# Reading a nanobody interface against an HTH cro/C1-type protein, swap by swap

The starting design was a nanobody that lay across helices and adjoining loops of an HTH cro/C1-type domain-containing protein from Actinomycetes, using both its CDRs and its framework.

Target sequence: MSPVRRGDSLPIYNRIGVLRAERGMSRAQLAGLIDVNPQTVGALERGDHYPSLDLAFRISWVFELPVEAIFSRTEFGPLSTELYRTGRPPSTTGSGESSHA

Starting nanobody: QVQLVESGGGLVQAGGSLRLSCAASGRISSVGAAGWFRQAPGKERESVAAINSSGSSTHYADSVKGRFTISRDNSKNTVYLQMNSLKPEDTAVYYCAALIRTEDNPRRSRLYWGQGTQVTVSS

Backbone model:
């Protein structure tokens, strides 16, 4: 049987890898701050495992972002990055990653 | 310049106690999540304990649960590790790490590390 991240099994997308890298954290360092092993962080980033609600809140507290800025039922795109950075979609989607506002 | 400085390490007999402090200094806007990590000779660095920005949630490695307590005083930008019932296997260099927002860049925290403090537990 396919893993739970299939479309018909309600996939959850995440930006954990991007957000921890922006803060200078390795997987092991994030794992330590949220009390999981580093393999668990890797699995979460790949979508192989989904976090419990409690773990999602611990991740939210580390990044100081709402859960919805980190996890989504729809794929993140360039506009999603700008939305969570600014609160509303911008009129342009340019090189938002390099500007990191 | 932002720095994390650990203190409180030293030599102690098995069964004894030590309290580590990690003070953040410089032009700091806030200190977020923080943790203690350790590295014994010949081993990889491992997490010991972590605490969220408010101090309302803490997490510990299985090997230290019930013996170590992480805490913080946000008025002093300081994180603590109370280590009780110390064992020789707790011997390591202990490192503090914290997500810090600086006054110059308050929009996004970055991870900072201390230089480490040696803890040696003799049998």
């Amino acid at each position: 049987m396919s893993p739970v991240r299939r479309g018909d099994s309600l996939p959850i997308y995440n930006r954990i890898g991007v957000l921890r890298a922006e803060r200078g954290m390795s997987r092991a360092q994030l794992a330590g701050l949220i009390d999981v092993n580093p393999q668990t962080v890797g699995a979460l980033e790949r979508g192989d495992h989904y976090p419990s609600l409690d773990l999602a809140f611990r991740i939210s507290w580390v990044f100081e972002l709402p859960v919805e800025a980190i996890f989504s039922r729809t794929e993140f795109g360039p506009l999603s990055t700008e939305l969570y950075r600014t609160g509303r979609p911008p009129s342009t989607t340019g090189s938002g990653e390099s500007s990191h506002a | 310049q932002v720095q994390l400085v650990e203190s409180g390490g030293g030599l102690v007999q098995a069964g004894g106690s030590l309290r580590l402090s990690c003070a953040a200094s410089g032009r700091i806007s806030s200190v977020g999540a923080a943790g203690w990590f350790r590295q014994a000779p010949g081993k990889e660095r491992e997490s010991v304990a972590a605490i969220n920005s408010s101090g309302s949630s803490t997490h510990y490695a299985d090997s230290v649960k019930g013996r170590f307590t992480i805490s913080r005083d946000n008025s002093k930008n300081t994180v603590y590790l109370q280590m009780n019932s110390l064992k020789p296997e707790d011997t390591a260099v202990y490192y503090c790490a914290a997500l810090i927002r600086t006054e110059d860049n308050p929009r996004r925290s970055r991870l900072y590390w201390g230089q480490g403090t040696q803890v040696t537990v003799s049998s």

Numbering runs sequentially along each chain, with no antibody scheme. All structures and outcomes here are computed predictions, untested at the bench.

In CDR3, Leu99 rested against target Arg23, Met25 and Val62, while Leu111 met target Met25 and Gln29 and hydrogen bonded to Arg23, backbone to backbone. Binder Arg101 and Arg108 formed salt bridges with target Glu64 and Glu22, respectively. CDR2 covered target Leu33, Asp35, Arg58 and Trp61, and CDR1's Ala33 touched target Val62. Framework Phe37 and Ser47 flanked target Gly32, with framework Trp113 on target Gln29.

Every swap below was made in the binder, on the best design so far, which I call the template.

## Round 1: p.Asn52Arg, p.Arg107Thr, p.Ser109Lys

After p.Asn52Arg, p.Arg107Thr and p.Ser109Lys, the binder showed a predicted loss in affinity. Asn52 had leaned on target Trp61, Arg107 had sat near target Arg85, and Ser109 had grazed target Arg23. The variant could not be placed reliably, but new positive charges near target arginines may have outweighed removing one repulsion.

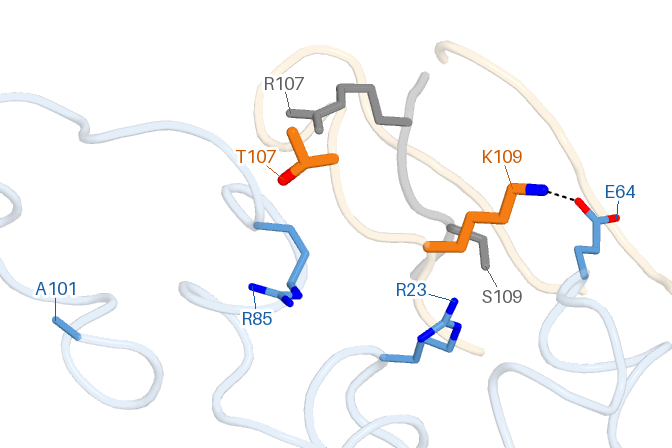
Close-up of p.Ser109Lys and p.Arg107Thr with target Arg23, Glu64 and Arg85, showing old side chains in gray, new ones in orange and target residues in blue. The close-ups each come from a single predicted structure, whose polar contacts are dashed; the text counts only contacts that most of the models share.

## Round 2: p.Ala50Leu, p.Arg107Met

Against the template, the p.Ala50Leu and p.Arg107Met variant lost heavily on predicted affinity, and its position was uncertain. Ala50 already touched target Leu33, so leucine may have crowded that spot, though the CDR3 swap could also have contributed.

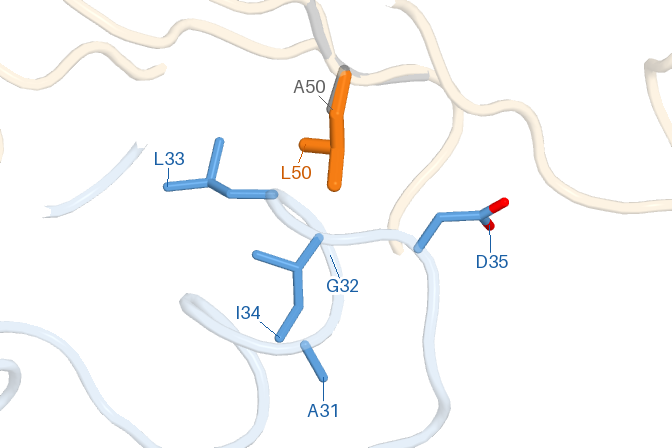
p.Ala50Leu, laid onto the earlier pose, with target Gly32, Leu33 and Asp35.

## Round 3: p.Leu111Phe

Following p.Leu111Phe, the modelled complex was far more stable. Phenylalanine kept the backbone hydrogen bond to target Arg23 and the contacts with Met25 and Gln29, and also reached target Leu33. Its broad, nonpolar ring probably covered this greasy patch more fully. This became the template.

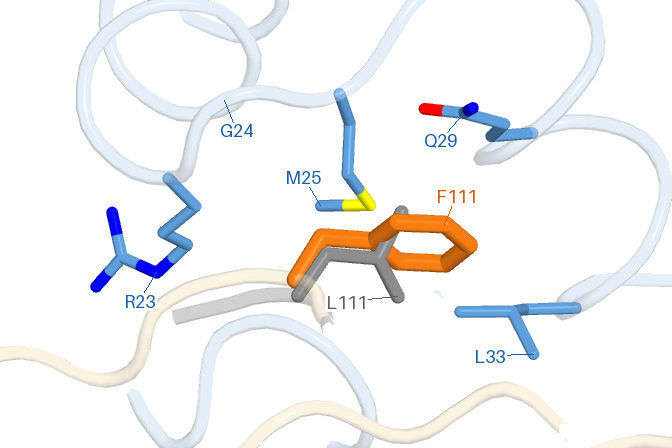
p.Leu111Phe with target Arg23, Met25, Gln29 and Leu33.

## Round 4: p.Ser29Ala, p.Arg110Lys, p.Phe111Met

With p.Ser29Ala, p.Arg110Lys and p.Phe111Met, expected affinity decreased. Binder position 29 made no lasting contact either way. Lys110 lay against target Arg23, giving up Arg110's hydrogen bond to the target Glu22 backbone. Met111 kept all of phenylalanine's partners, so the lost bond or the floppier side chain might have been responsible.

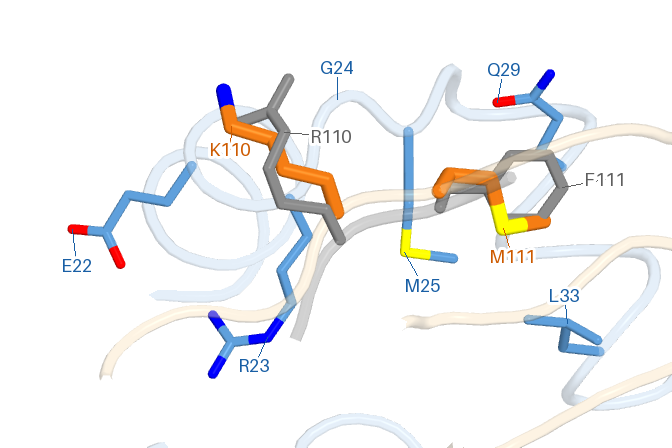
p.Phe111Met and p.Arg110Lys with target Glu22, Arg23, Met25 and Leu33.

## Round 5: p.Gly35Leu, p.Leu99Tyr, p.Arg110Phe

After p.Gly35Leu, p.Leu99Tyr and p.Arg110Phe, predicted affinity fell steeply, and no dependable binding mode emerged. Binder Gly35 had skimmed target Leu33, and Leu99 had nestled among target Arg23, Met25 and Val62. Enlarging both may have overfilled the interface, while Phe110 could not supply arginine's side-chain hydrogen bond.

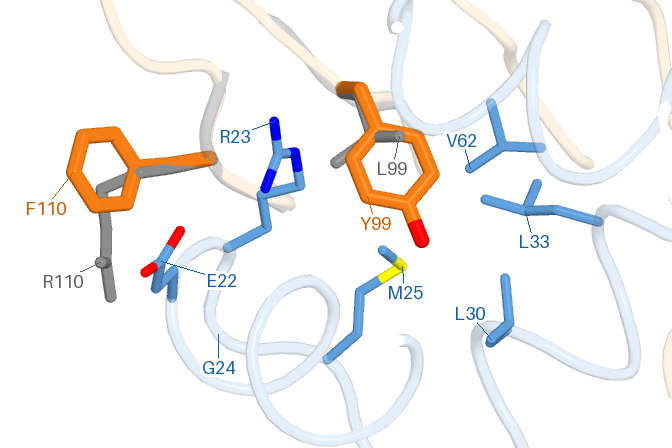
p.Leu99Tyr and p.Arg110Phe, overlaid on the earlier pose, with target Glu22, Arg23, Met25 and Val62.

## Round 6: p.Gly32Pro

The p.Gly32Pro variant lost to the template by a wide predicted margin and could not be positioned with confidence. This CDR1 glycine had only brushed target Glu64, so contacts explained little. Proline restricts the backbone and may have disallowed a loop shape that glycine permitted.

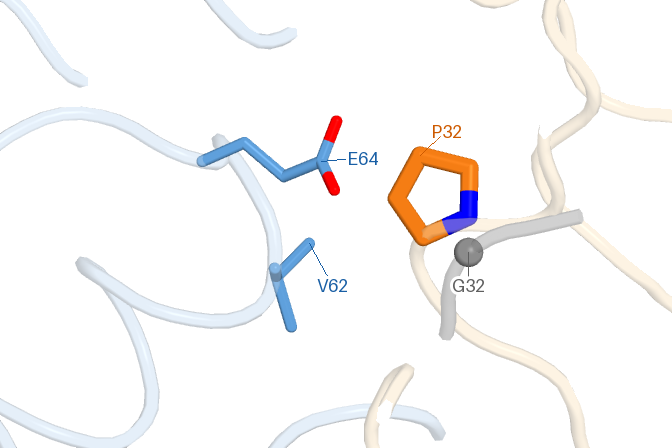
p.Gly32Pro with target Val62 and Glu64.

## Round 7: p.Arg108Asn, p.Phe111Ala

Following p.Arg108Asn and p.Phe111Ala, the computed complex was much less stable, its arrangement unresolved. Asparagine could not form Arg108's salt bridge to target Glu22, and alanine removed the ring covering target Met25, Gln29 and Leu33. Losing that cover was a plausible cause, though not an isolated one.

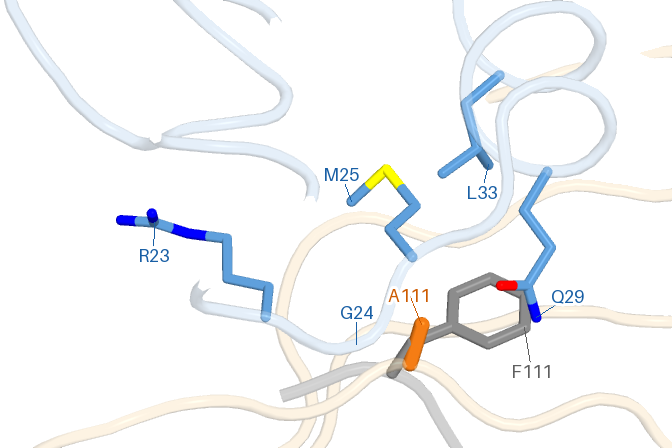
p.Phe111Ala with target Met25, Gln29 and Leu33.

## Round 8: p.Arg107Ser, p.Phe111Tyr

With p.Arg107Ser and p.Phe111Tyr, expected affinity dropped sharply, leaving no trustworthy pose. Arg107 had no steady partner in this template, so I suspected the tyrosine, whose hydroxyl might have been awkward to bury near target Met25 and Leu33.

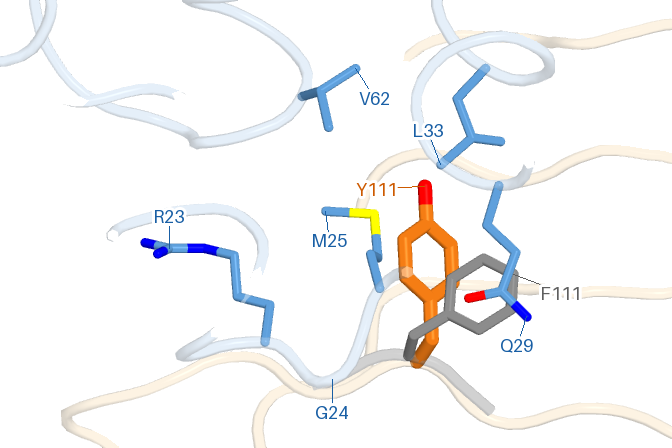
p.Phe111Tyr, placed on the earlier pose, with target Met25, Gln29 and Leu33.

## Round 9: p.Arg101Trp, p.Arg107Val, p.Arg110Ala

After p.Arg101Trp, p.Arg107Val and p.Arg110Ala, the binder showed a large predicted loss in affinity. Trp101 lay against target Glu64 without the salt bridge, and Val107 just reached target Arg85. Ala110 grazed target Arg23, and the bond to the Glu22 backbone was gone. Binder Ser53 gained a hydrogen bond to target Glu64, apparently too little to compensate.

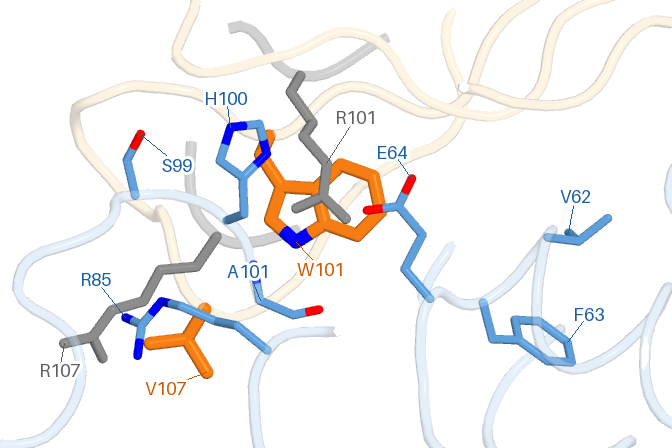
p.Arg101Trp and p.Arg107Val with target Glu64 and Arg85.

## Round 10: p.Ala50Leu, p.Leu99Asn, p.Ser109Asp

Against the template, the p.Ala50Leu, p.Leu99Asn and p.Ser109Asp variant lost badly on predicted affinity, with no clear placement. Leu50 again added bulk by target Leu33, Asp109 put a charge near target Arg23, and Asn99 offered a polar amide to nonpolar target Met25 and Val62. Any of these could have contributed.

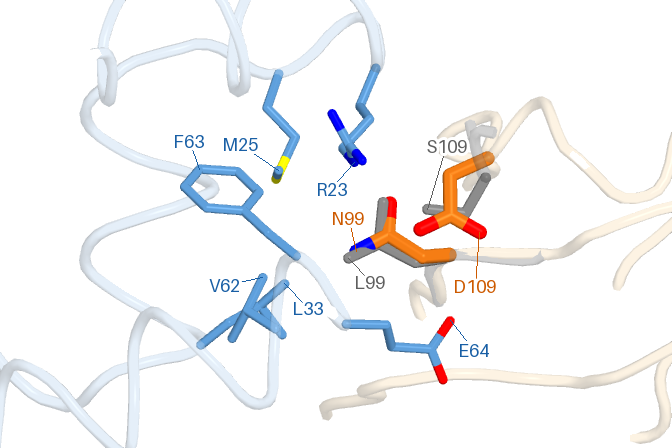
p.Leu99Asn and p.Ser109Asp, superposed on the earlier pose, with target Arg23, Met25 and Val62.

## Round 11: p.Gly35Lys, p.Ala50Lys, p.Ser53Gly

Following p.Gly35Lys, p.Ala50Lys and p.Ser53Gly, the modelled complex was far less stable and its geometry doubtful. Ser53 had only skimmed target Glu64. The lysines seemed likelier culprits, being long, charged replacements for tiny residues facing hydrophobic target Leu33.

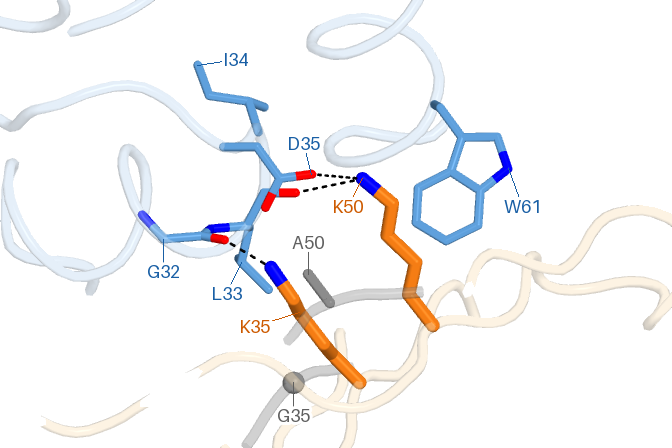
p.Gly35Lys and p.Ala50Lys with target Gly32, Leu33 and Asp35.

## Round 12: p.Asn52Asp, p.Arg108Lys

With p.Asn52Asp and p.Arg108Lys, expected affinity went down. Asp52 still touched target Trp61, but set a charge against its ring. Lys108 stayed on target Glu22, losing both the salt bridge and the unfavorable proximity to target Arg85. The two effects could not be separated.

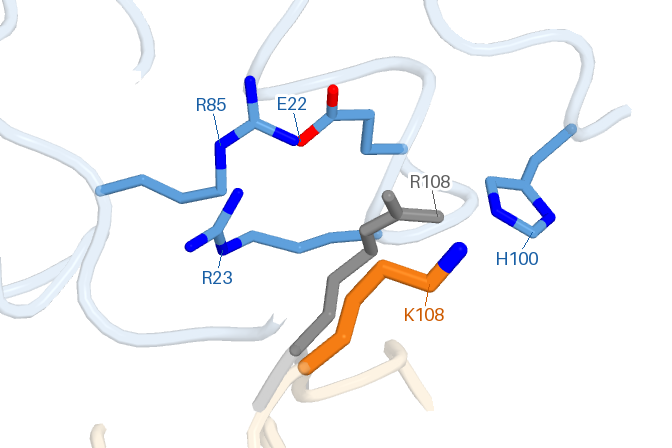
p.Arg108Lys with target Glu22, Arg23 and Arg85.

## Round 13: p.Arg101Leu

After p.Arg101Leu, the binder showed a predicted loss in affinity. The salt bridge to target Glu64 vanished, leucine found no lasting partner, and binder His59 left target Asp35. Binder Ser53 again hydrogen bonded to Glu64, but this lone swap suggested that a neutral hydroxyl was no substitute for the charge pair.

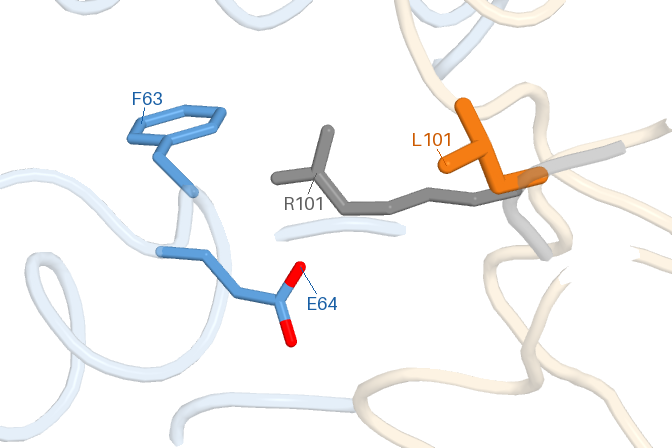
p.Arg101Leu with target Phe63 and Glu64.

## Round 14: p.Gly35Ile, p.Asn52Trp, p.Arg110Trp

The p.Gly35Ile, p.Asn52Trp and p.Arg110Trp variant lost heavily to the template on predicted affinity and had no well-defined pose. The original residues had faced target Leu33, Trp61 and Glu22, respectively. All the replacements were bulkier, so crowding was plausible.

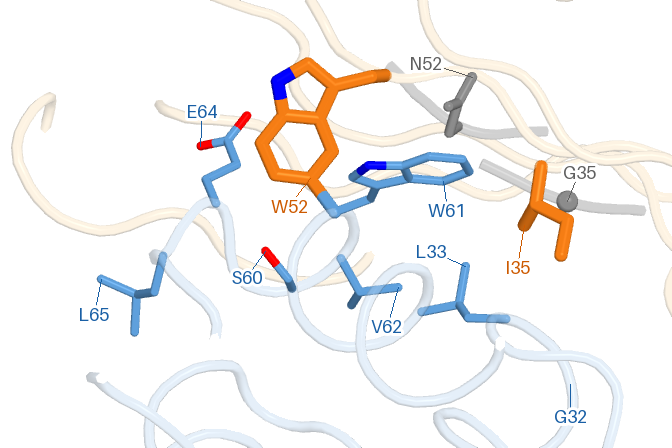
p.Asn52Trp and p.Gly35Ile with target Leu33, Trp61 and Val62.

## Round 15: p.Asn52His, p.Phe111Trp

Following p.Asn52His and p.Phe111Trp, the computed complex was about equally stable. His52 added target Arg58 to the Trp61 contact. Trp111 kept phenylalanine's partners and added a hydrogen bond to target Gln29. The contacts did not explain why these extras brought no net gain, and the template stayed.

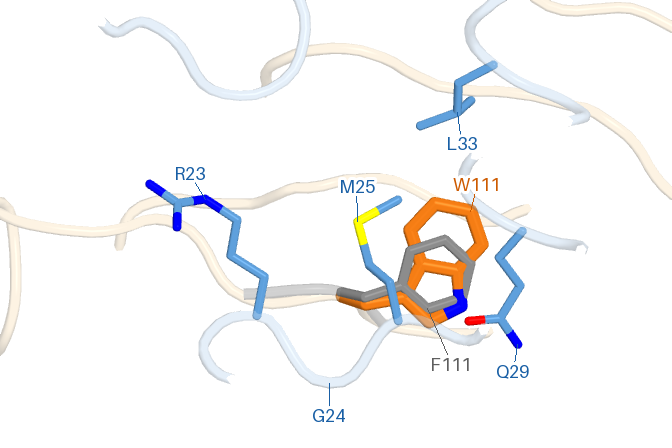
p.Phe111Trp, with the old binder laid onto the new pose, beside target Met25, Gln29 and Leu33.

## Round 16: p.Asn52Ile, p.Arg108Val

With p.Asn52Ile and p.Arg108Val, expected affinity increased. Ile52 gave target Trp61 a nonpolar partner, which may have suited the ring better than an amide. Val108 settled against target Arg23, shedding both the Glu22 salt bridge and the like-charge approach to target Arg85. Binder Ser53 also gained a hydrogen bond to target Glu64. Neither swap could take sole credit, and both entered the template.

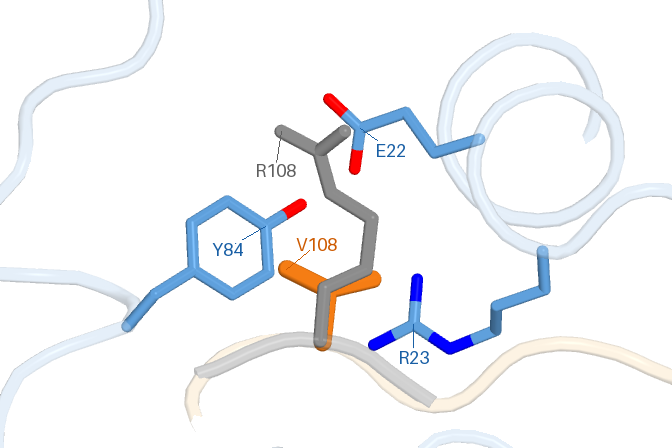
p.Arg108Val, with the old binder laid onto the new pose, beside target Glu22, Arg23 and Tyr84.

## Round 17: p.Ser53Gly, p.Ser109Ala, p.Arg110His

After p.Ser53Gly, p.Ser109Ala and p.Arg110His, the binder showed a predicted gain in affinity. Gly53 gave up the bond to target Glu64 and brushed Trp61, while binder Ile52 spread onto target Arg58 and Val62. Ala109, like serine, only grazed target Arg23. His110 rested on Arg23, where Arg110 had by now made only glancing contact. Binder Phe111 lost target Leu33, so closer fit elsewhere presumably compensated. All three swaps were carried forward.

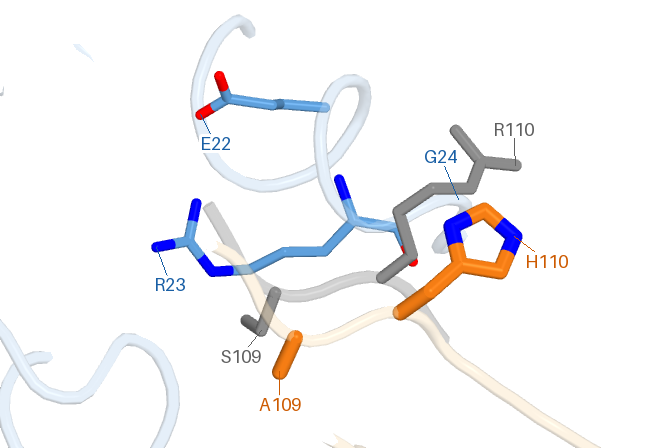
p.Arg110His and p.Ser109Ala with target Glu22, Arg23 and Gly24.

## Round 18: p.His59Trp, p.Phe111His

Against the template, the p.His59Trp and p.Phe111His variant lost by a large predicted margin and could not be placed securely. Tryptophan may have been too big where His59 met target Asp35, or histidine too polar for Phe111's seat on target Met25 and Gln29.

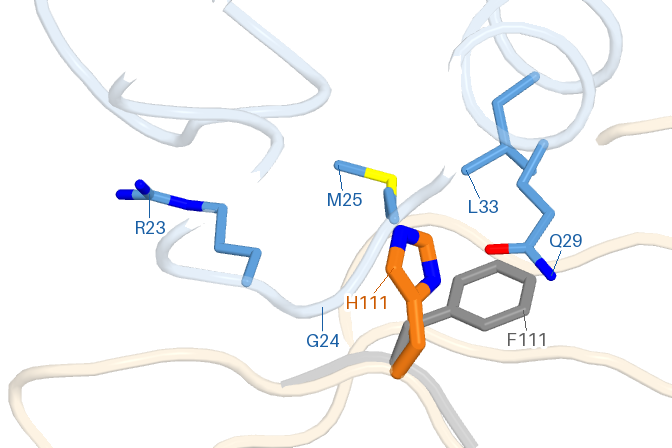
p.Phe111His, overlaid on the earlier pose, with target Arg23, Met25 and Gln29.

## Round 19: p.His110Phe, p.Phe111Trp

Following p.His110Phe and p.Phe111Trp, the modelled complex was far less stable, with an uncertain pose. The original rings had lain along target Arg23, Met25 and Gln29. Trp111 had been tolerated in round 15, which cast suspicion on Phe110, the pairing or the altered template.

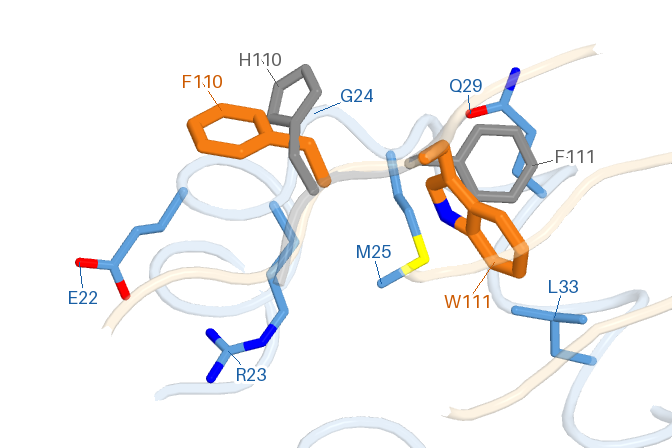
p.Phe111Trp and p.His110Phe, superposed on the earlier pose, with target Arg23, Met25 and Gln29.

## What the predictions favor

The best design came from round 17 and carried p.Asn52Ile, p.Ser53Gly, p.Arg108Val, p.Ser109Ala, p.Arg110His and p.Leu111Phe. Its predicted affinity was far better than the start's, and its interface was modelled with confidence.

Final nanobody: QVQLVESGGGLVQAGGSLRLSCAASGRISSVGAAGWFRQAPGKERESVAAIIGSGSSTHYADSVKGRFTISRDNSKNTVYLQMNSLKPEDTAVYYCAALIRTEDNPRVAHFYWGQGTQVTVSS

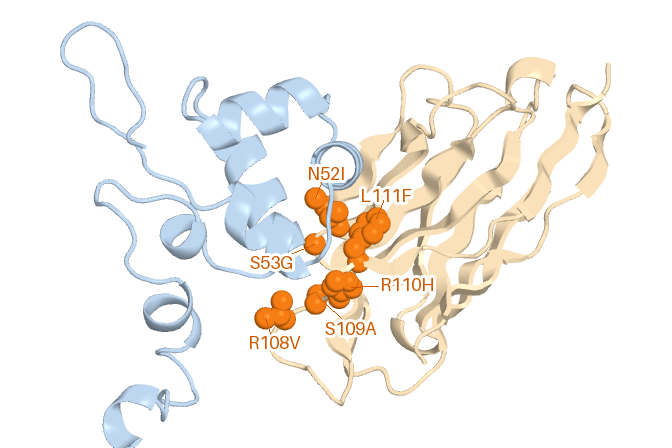
The whole final complex, with the target in pale blue, the binder in pale orange and side chains that differ from the start as orange spheres.

The predictions favored a nonpolar core, with Phe111 over target Met25 and Gln29, its backbone bonded to target Arg23, and Leu99 among target Arg23, Met25 and Val62. Phe111 was the only gain isolated by a single swap. At the edge, they favored a positive Arg101 opposite target Glu64, whereas the salt bridge to target Glu22 was dispensable.

On evidence from combined swaps, they also favored a medium hydrophobic side chain at binder position 52 against target Arg58, Trp61 and Val62, and compact, largely uncharged residues at 108 to 110 beside target Glu22 and Arg23. The framework contacts on target Gly32 and Gln29 remained but were never varied.

The predictions argued against proline at binder position 32 and, less directly, against bulk or charge at binder positions 35 and 50, facing target Leu33. Variants with larger or more polar residues at 99, or small or polar ones at 111, also fared poorly, though always alongside other swaps.